Substitutions at the interface between a nanobody and a DUF2922 domain-containing protein

The target is a DUF2922 domain-containing protein from Vagococcus.

Target sequence: MKLLKMYFFNEDGQPTSIIPRIEHKNLTAEQVRLFMEQLIELELFYHKGQQKFATIDKAKYVDTKVTHLF

Nanobody starting sequence, numbered sequentially from its first residue: QVQLQESGGGSVQAGGSLRLSCVASGSTSIPDFMDWYRQAPGKQRELVAGITSRGRALYGDFVKGRFTISRDNAKNTVYLQMDSLKPEDTAVYYCAAYLVRDGDITGGYWGHGTQVTVSS

Computed backbone of the complex, before any changes:
């Protein structure tokens, strides 16, 4: 299963992250960065009066394989 | 959930214009942002433009002012006006919609795509 995980810093410089429920695969680094910029521009993610997503940190796809031995 | 239907694709000569439309429907609220992506044969899908419910537009670098995204909230529709089209703009164009609920992004609802073909 392949999941996109996006990492940010909040306004206090503390790490935050989100795994969007996205069904598309193989976005490029540029496309992911633009998507993360949209999330910052939305200003819909407040926690205790500050932006949860204030600056971009990194993003990755996490691909998990399960091999059953039994 | 959200259903998306693209229209407005077709064939045009280089230098021409097309206007794509994407209608969002469903029993839920208007999407918090909607994007246009494109995918040419043998290439990865790339972001063309996006627009938030606040009306803020963002564009991929390759657009360079040739495309304009807009929305009509009364019709629950997002438009992509494509001007000065080049053969390299040939692709299937997809609409995507996203919702923000409880601090999470839900969605990744996609249309089936509309073909845009630009010939020399």
């Amino acid at each position: 299963m392949k999941l996109l995980k996006m990492y940010f810093f909040n306004e206090d410089g503390q790490p935050t992250s989100i795994i969007p429920r996205i069904e598309h695969k193989n976005l490029t680094a540029e496309q992911v960065r633009l998507f993360m910029e949209q999330l910052i521009e939305l200003e819909l993610f407040y926690h205790k009066g500050q932006q949860k997503f204030a600056t971009i940190d990194k993003a990755k796809y996490v691909d998990t394989k399960v091999t059953h031995l039994f | 959930q959200v259903q998306l239907q693209e229209s407005g694709g077709g064939s045009v000569q280089a230098g021409g214009s097309l206007r794509l439309s994407c209608v969002a429907s469903g029993s839920t609220s208007i999407p918090d942002f909607m994007d246009w992506y494109r995918q040419a044969p043998g290439k990865q899908r790339e972001l063309v433009a996006g627009i938030t419910s606040r009306g803020r537009a963002l564009y991929g670098d390759f657009v360079k002012g040739r495309f304009t995204i807009s929305r009509d909230n009364a019709k629950n529709t997002v438009y992509l006006q494509m001007d000065s089209l080049k053969p390299e703009d040939t692709a299937v164009y997809y609409c995507a919609a996203y919702l923000v609920r409880d601090g999470d992004i839900t969605g990744g609802y996609w249309g089936h795509g509309t073909q845009v073909t630009v010939s020399s």

Every structure and every change in binding described below was computed, not measured.

1. The first candidate carried D104Y + G108S, both in CDR3 of the nanobody, with the starting design as the reference. D104->Y exchanged a small acid for a large aromatic residue, and G108->S added a small polar side chain. What D104 and G108 touched could not be stated, because the model did not settle on a way for the starting design to sit on the target. Predicted binding was reduced, and the starting design remained the reference. The candidate was not placed reliably either, so there were no contacts from which to explain the result.

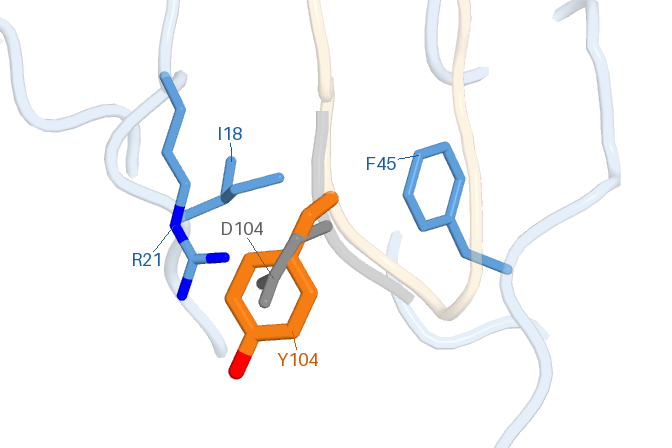
Close-up of D104->Y, with the old side chain in gray, the new one in orange and the target's I18, R21 and F45 in blue. In every panel, a dashed line is a polar contact in that particular model; the discussion ignores those that don't recur across predictions.

2. The second candidate combined D32P in CDR1 with A57T in CDR2. The earlier contacts of D32 and A57 were again unknown, for the same reason. Predicted binding was far stronger, and both substitutions were carried forward in a new reference. The binder now had a definite modelled position, in which P32 packed against the target's L44 and the backbone of T57 hydrogen-bonded to the target's Q38. Nonpolar proline probably suited the neighborhood of a leucine better than charged aspartate did. The two substitutions were made together, so the gain cannot be assigned to either one.

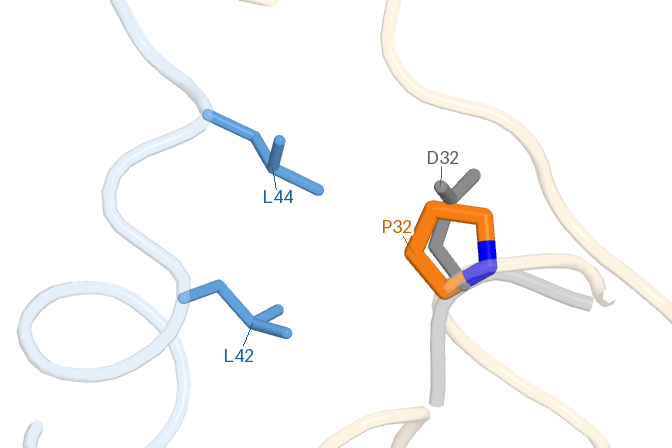
Close-up of D32->P beside the target's L42 and L44.

3. The next candidate tested R56K in CDR2 and D102S in CDR3. In the reference, R56 formed salt bridges with the target's E37 and E41 and lay against Q38, while D102 had no lasting contact with the target. Predicted binding was greatly reduced, so the reference stood. The model no longer gave a dependable position for either new residue. Lysine keeps the positive charge of arginine, so loss of charge cannot be the explanation at position 56. The contacts did not show what was, nor how much D102->S contributed.

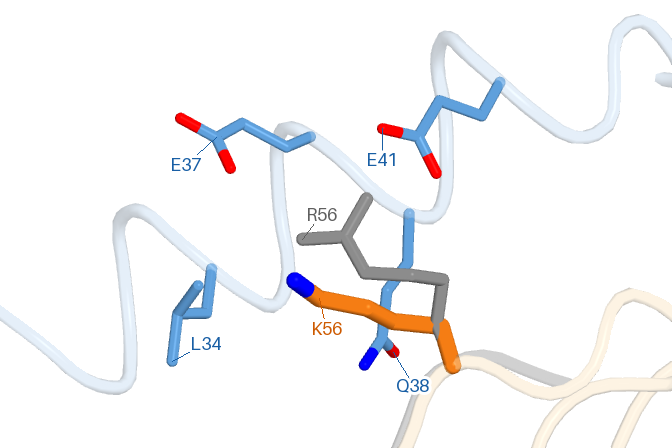
Close-up of R56->K, laid onto the earlier design's pose, with the target's L34, E37, Q38 and E41.

4. This candidate joined L58Q in CDR2 to T106E in CDR3. L58 packed against the target's Q31 and L34, and T106 made only slight contact with the target's R21. Predicted binding was much weaker, and neither substitution was kept. The side chain of Q58 hydrogen-bonded to the backbone of Q31 and still lay against L34, while E106 touched R21 as lightly as T106 had. Other contacts disappeared: F33 with I22, the salt bridge between the binder's R45 and the target's E23, and the hydrogen bond from the backbone of T57 to Q38. A polar amide was probably a poorer partner for L34 than leucine, although the paired change leaves the cause open.

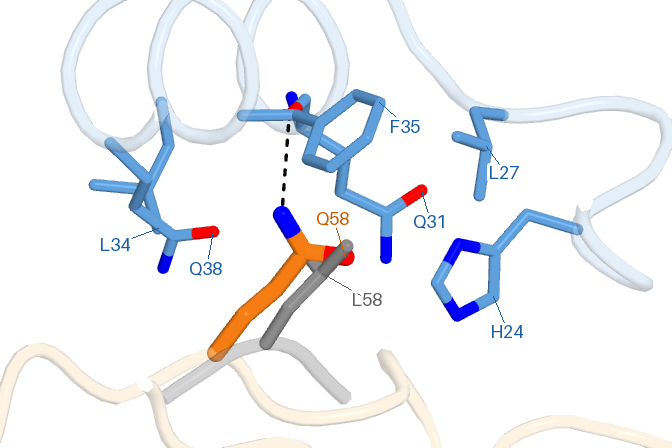
Close-up of L58->Q among the target's H24, L27, Q31, L34, F35 and Q38.

5. Two neighboring CDR3 residues were replaced here, as G103R + D104F. The backbone of G103 hydrogen-bonded to the target's K52, and D104 lightly touched I18 and F45. The candidate's predicted binding fell far below that of the reference, which was retained. No reliable position was found for R103 or F104, so their contacts are unknown. Glycine has no side chain, and the long one of arginine may have been too large for the space at position 103. D104->F could equally have been responsible.

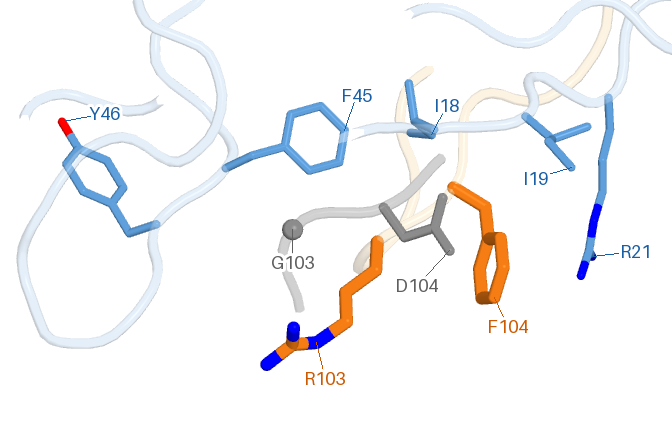
Close-up of G103->R and D104->F with the target's I18, I19, R21, F45 and Y46.

6. Here D35P in CDR1 was paired with Y98R in CDR3. D35 hydrogen-bonded to the target's H24. Y98 packed against R21 and I22, and its side chain hydrogen-bonded to the backbone of E23. Predicted binding was again far weaker, and the reference did not change. Neither new residue could be placed with any certainty. Arginine lacks both the aromatic ring and the hydroxyl group of tyrosine, so it probably could not reproduce both kinds of contact. The loss of D35 may have mattered as much.

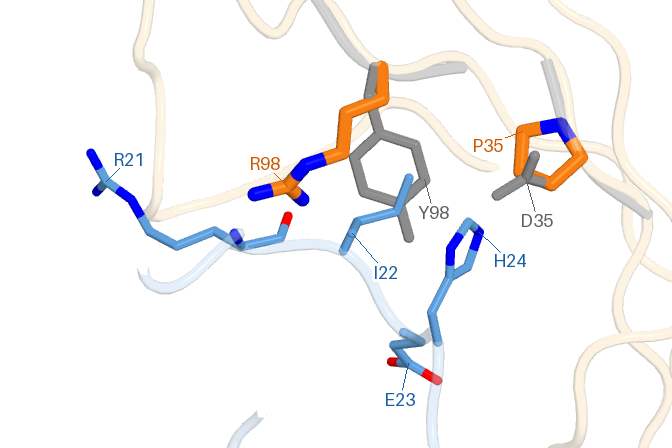
Close-up of Y98->R and D35->P, laid onto the earlier design's pose, with the target's R21, I22, E23 and H24.

7. The seventh candidate returned to position 103, with G103F + I105M in CDR3. G103 offered its backbone hydrogen bond to the target's K52, and I105 packed against I18, P20 and F45. A large drop in predicted binding followed, and both substitutions were dropped. The modelled position was lost, so no new contacts can be described. Methionine is nonpolar, as isoleucine is, so the hydrophobic character at position 105 was largely preserved. Crowding by the phenylalanine ring at position 103 is a possible reason, but it was not tested separately.

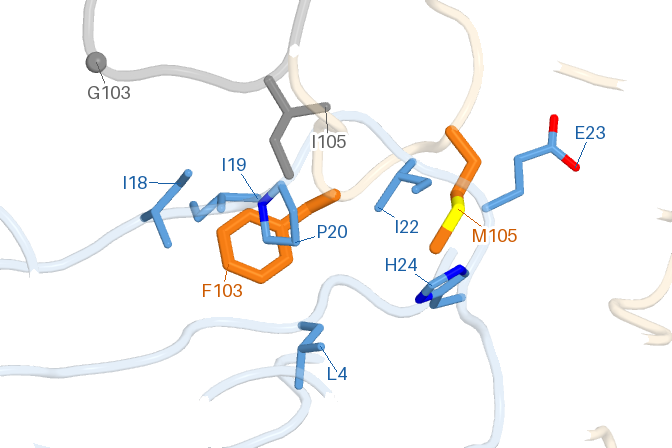
Close-up of G103->F and I105->M, laid onto the earlier design's pose, with the target's L4, I18, I19, P20, I22, E23 and H24.

8. D35Y in CDR1 and Y59Q in CDR2 were introduced together. D35 hydrogen-bonded to the target's H24, whereas Y59 used its backbone, not its side chain, to hydrogen-bond to the target's Q31. Predicted binding was strongly reduced, leaving the reference as it was. The model gave no trustworthy contacts for Y35 or Q59. Tyrosine at position 35 removed a negative charge from beside H24, which may have been unfavorable. Whether Y59->Q added to the loss cannot be told.

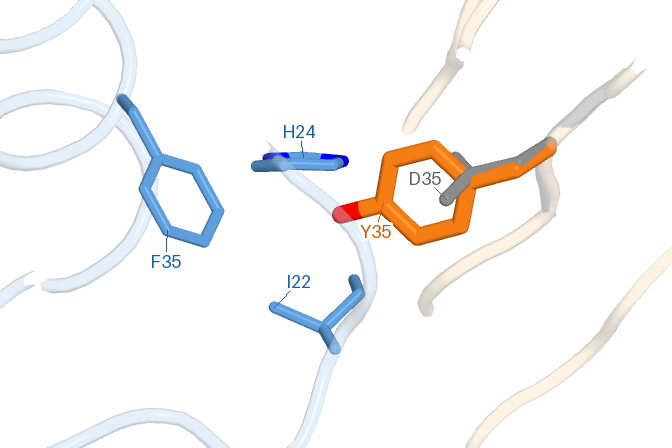
Close-up of D35->Y, laid onto the earlier design's pose, with the target's I22, H24 and F35.

9. Positions 35 and 98 were then changed together once more, this time as D35N + Y98H. The old contacts were those already described: D35 with the target's H24, and Y98 with R21, I22 and the backbone of E23. The candidate was predicted to bind far more weakly, and it was set aside. Its placement on the target was too uncertain for contacts to be listed. Asparagine is almost the same size as aspartate but uncharged, so the missing charge is a more likely problem at position 35 than any change in bulk. The share due to Y98->H remains unknown.

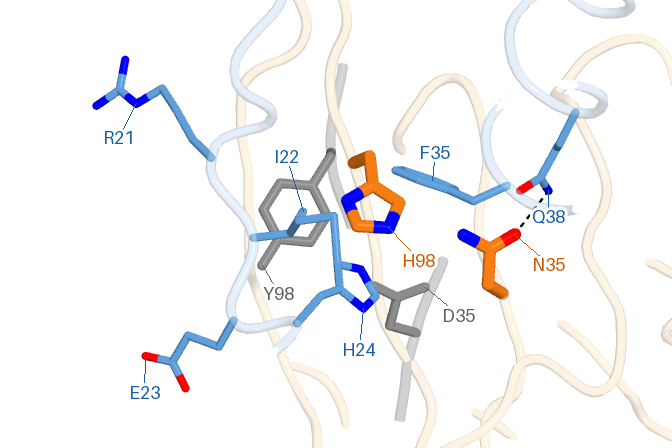
Close-up of Y98->H and D35->N with the target's R21, I22, E23, H24, F35 and Q38.

10. The tenth candidate contained F33N in CDR1 and D104G in CDR3. F33 packed against a largely hydrophobic group on the target, made up of I22, F35, L39, L42 and F45. D104 made slight contact with I18 and F45. Predicted binding was far weaker than the reference's, so F33 and D104 were retained. No settled position emerged for N33 or G104. A small polar amide in place of a large aromatic ring was probably ill suited to so many nonpolar neighbors, though D104->G was not tested apart from it.

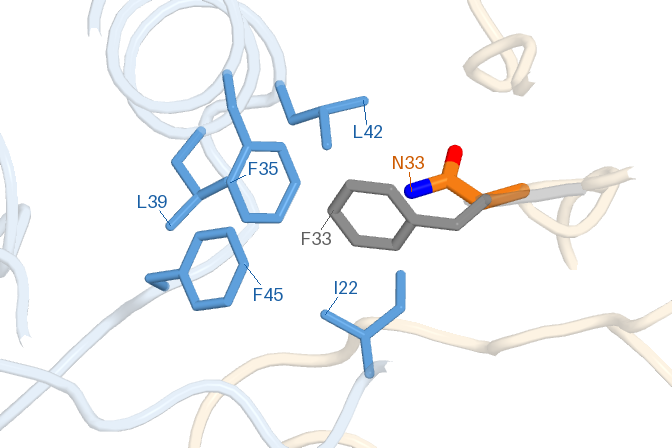
Close-up of F33->N, laid onto the earlier design's pose, with the target's I22, F35, L39, L42 and F45.

11. R56P in CDR2 was combined with G103S in CDR3. R56 held its salt bridges to the target's E37 and E41 and packed against Q38, and the backbone of G103 hydrogen-bonded to K52. The result was a large reduction in predicted binding, and the reference was unaltered. The contacts of P56 and S103 could not be determined. Proline has neither a charge nor a polar group in its side chain, so it probably could not engage the two glutamates. Serine is small, yet its effect at position 103 cannot be separated from that of proline.

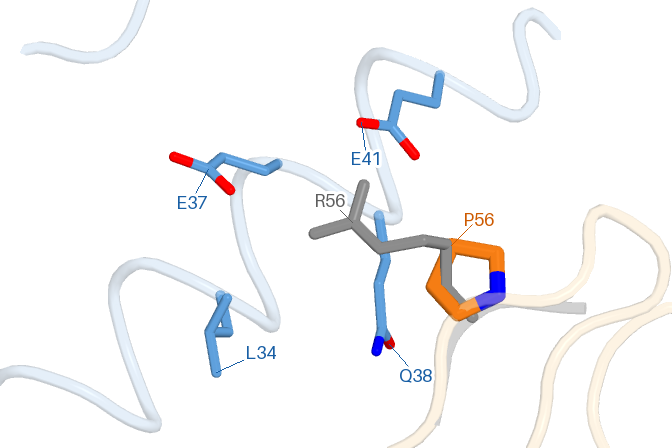
Close-up of R56->P, laid onto the earlier design's pose, with the target's L34, E37, Q38 and E41.

12. The two changes in this candidate were both conservative in size: T57S in CDR2 and V100T in CDR3. The backbone of T57 hydrogen-bonded to the target's Q38, and V100 packed against L44 and F45. Even so, predicted binding was far weaker, and the reference was kept. S57 had no lasting contact with the target, and T100 kept F45 but lost L44. Elsewhere T52 gained L42, while F33 lost F45 and the binder's W110 lost E23. Threonine's hydroxyl group probably made it less suitable than valine beside L44, but T57->S may also have contributed.

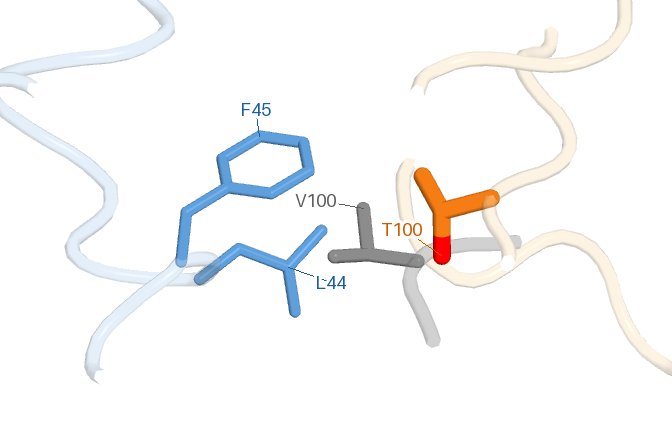
Close-up of V100->T with the target's L44 and F45.

13. Two aromatic residues entered CDR1 in the next candidate, as S29F + P32Y. S29 had no lasting contact with the target, and P32 packed against L44. Predicted binding was much reduced, and P32 stayed in the reference. The model could not place F29 or Y32 dependably. Tyrosine is much larger than proline and may have been too bulky beside L44, but S29->F was an equally large change in size.

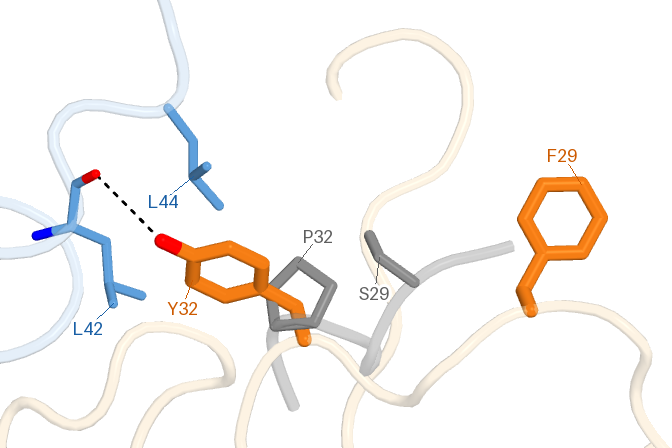
Close-up of P32->Y and S29->F with the target's L42 and L44.

14. R56Q + Y59H was made within CDR2. R56 formed the salt bridges to the target's E37 and E41 and packed against Q38, and the backbone of Y59 hydrogen-bonded to Q31. Predicted binding was essentially unchanged, so the reference was not replaced. Q56 still packed against Q38 and hydrogen-bonded to E41, and H59 kept the backbone hydrogen bond to Q31. T52 gained a contact with L42, while Y98 lost its hydrogen bond to the backbone of E23. The polar side chain of glutamine may have partly made up for the missing charge by keeping a link to E41.

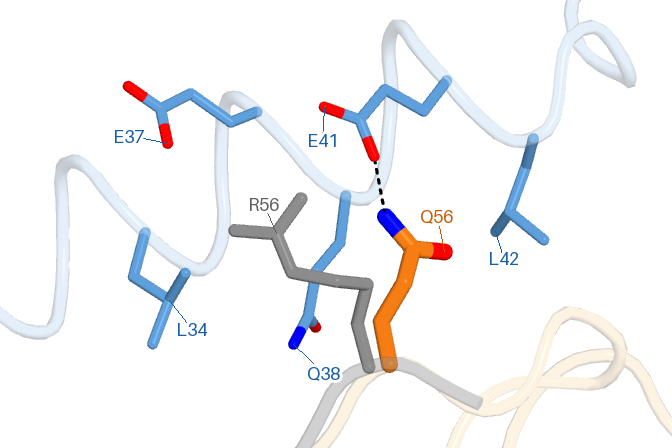
Close-up of R56->Q with the target's L34, E37, Q38, E41 and L42.

15. The fifteenth candidate also changed CDR2, with T52I + Y59F. T52 packed against the target's Q38, and the backbone of Y59 hydrogen-bonded to Q31. Predicted binding was improved, and both substitutions passed into a new reference. I52 packed against Q38, E41 and L42, while F59 kept the backbone hydrogen bond. P32 gained L42, R54 gained E41 and R56 gained a packing contact with E37. The hydrogen bonds from D35 to H24 and from the backbone of T57 to Q38 were lost. Isoleucine's larger nonpolar side chain probably suited L42 better than threonine's, but Y59->F was not tested alone.

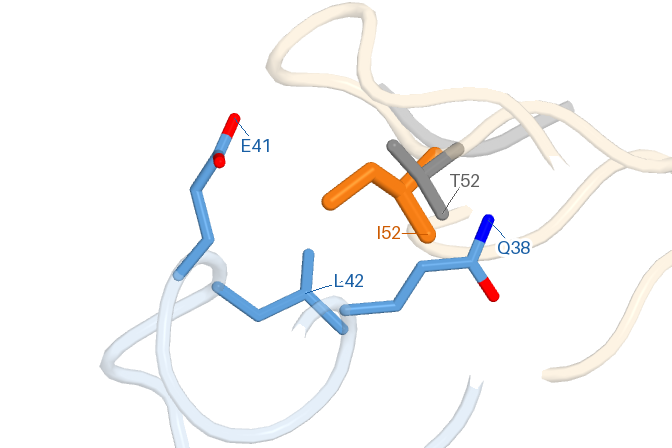
Close-up of T52->I with the target's Q38, E41 and L42.

16. The next candidate had P31I in CDR1 and T57Q in CDR2. P31 had no lasting contact with the target, and T57 by now made only slight contact with Q38. Predicted binding was stronger again, and both substitutions were carried forward. Yet the contacts at these positions were the same as before: I31 did not settle against the target, and Q57 touched Q38 no more than T57 had. The contacts therefore do not explain the gain, and it cannot be divided between the two changes.

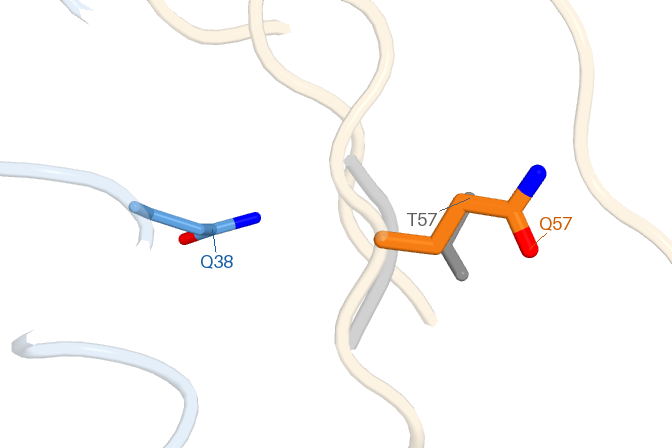
Close-up of T57->Q with the target's Q38.

17. Two CDR3 contact residues were changed next, as Y98F + V100W. Y98 packed against the target's I22, and its side chain hydrogen-bonded to the backbone of E23. V100 packed against L44 and F45. Predicted binding was far weaker, and the reference from the previous candidate was retained. Neither F98 nor W100 had a reliable modelled position. Tryptophan is much larger than valine and may not have fitted beside L44 and F45. Phenylalanine also lacks the hydroxyl group of tyrosine, so position 98 cannot be ruled out as a cause.

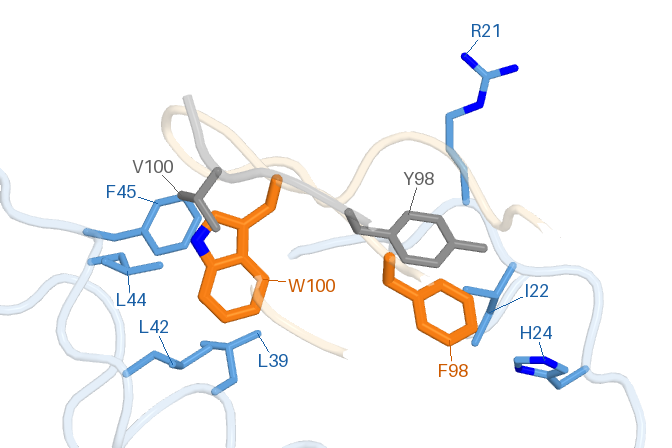
Close-up of V100->W and Y98->F with the target's R21, I22, H24, L39, L42, L44 and F45.

18. The last candidate paired G55A with L58I, both in CDR2. G55 lightly touched the target's E41, and L58 packed against Q31, L34 and F35. Predicted binding was greatly reduced, and neither substitution was adopted. The contacts of A55 and I58 could not be assigned. Isoleucine is about as hydrophobic as leucine, so the difference at position 58 may lie in side-chain shape. The extra methyl group at position 55 is another possible cause.

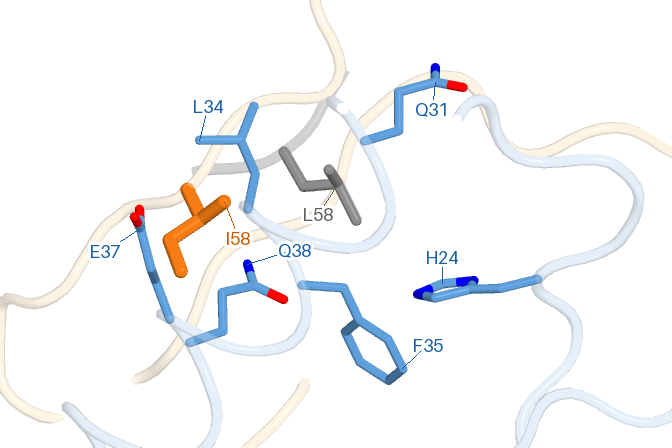
Close-up of L58->I, laid onto the earlier design's pose, with the target's H24, Q31, L34, F35, E37 and Q38.

The best design overall was the sixteenth candidate. It differed from the starting design by P31I + D32P + T52I + A57Q + Y59F, and its predicted binding was far stronger. The model placed it on the target with confidence.

Final nanobody sequence: QVQLQESGGGSVQAGGSLRLSCVASGSTSIIPFMDWYRQAPGKQRELVAGIISRGRQLFGDFVKGRFTISRDNAKNTVYLQMDSLKPEDTAVYYCAAYLVRDGDITGGYWGHGTQVTVSS

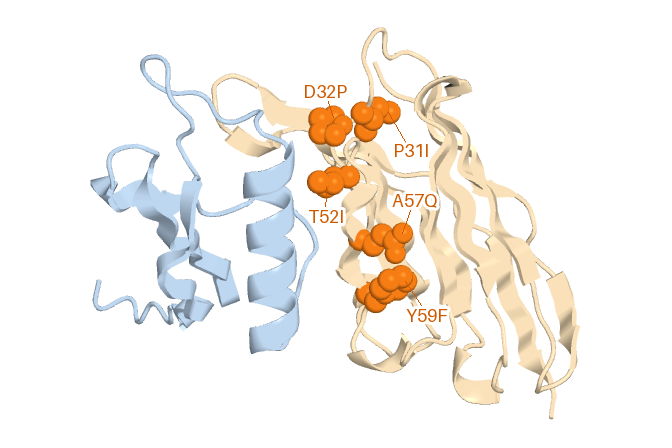
The whole final complex, with the target in pale blue, the binder in pale orange and the side chains that differ from the starting design as orange spheres.

The predictions favor a binder that meets two kinds of surface on this target. The first is hydrophobic and includes I18, I22, L34, F35, L39, L42, L44 and F45. In the final model, the binder's F33 packed against I22, L39 and L42, P32 against L42 and L44, V100 against L44 and F45, and I105 against I18, P20 and F45. L58 covered L34 and F35, and I52 reached L42. These positions appear to need nonpolar side chains of suitable size. Polar replacements at 33, 58 and 100 accompanied large losses, as did larger ones at 32 and 100. Because each came with a second substitution, these remain tendencies rather than isolated effects.

The second surface is acidic. R56 formed salt bridges with the target's E37 and E41, R54 with E43, and the framework residue R45 with E23. Positive side chains are the natural match, but charge was not the whole story at position 56: glutamine, paired with Y59->H, left predicted binding unchanged, while lysine and proline, in other pairs, accompanied large losses. Arginine is the choice the final design supports.

Y98 is best left as tyrosine on present evidence, since arginine, histidine and phenylalanine all appeared in much weaker candidates. Its hydrogen bond to the backbone of E23 does not seem decisive, because its loss in the fourteenth candidate cost nothing overall. D35 is similar: proline, tyrosine and asparagine all accompanied large losses, yet binding was predicted to improve when the hydrogen bond from D35 to H24 disappeared. At position 103, glycine is favored over arginine, phenylalanine and serine, again with the partner changes unresolved. Position 59 met Q31 through its backbone and accepted histidine or phenylalanine in candidates that held or gained predicted binding.

The predictions therefore advise against placing polar groups in the hydrophobic contacts, adding bulk at 32, 100 or 103, or giving up arginine at 56 without a polar replacement that still reaches E41. They also favor I31 and Q57 as a pair, for reasons the contacts do not reveal.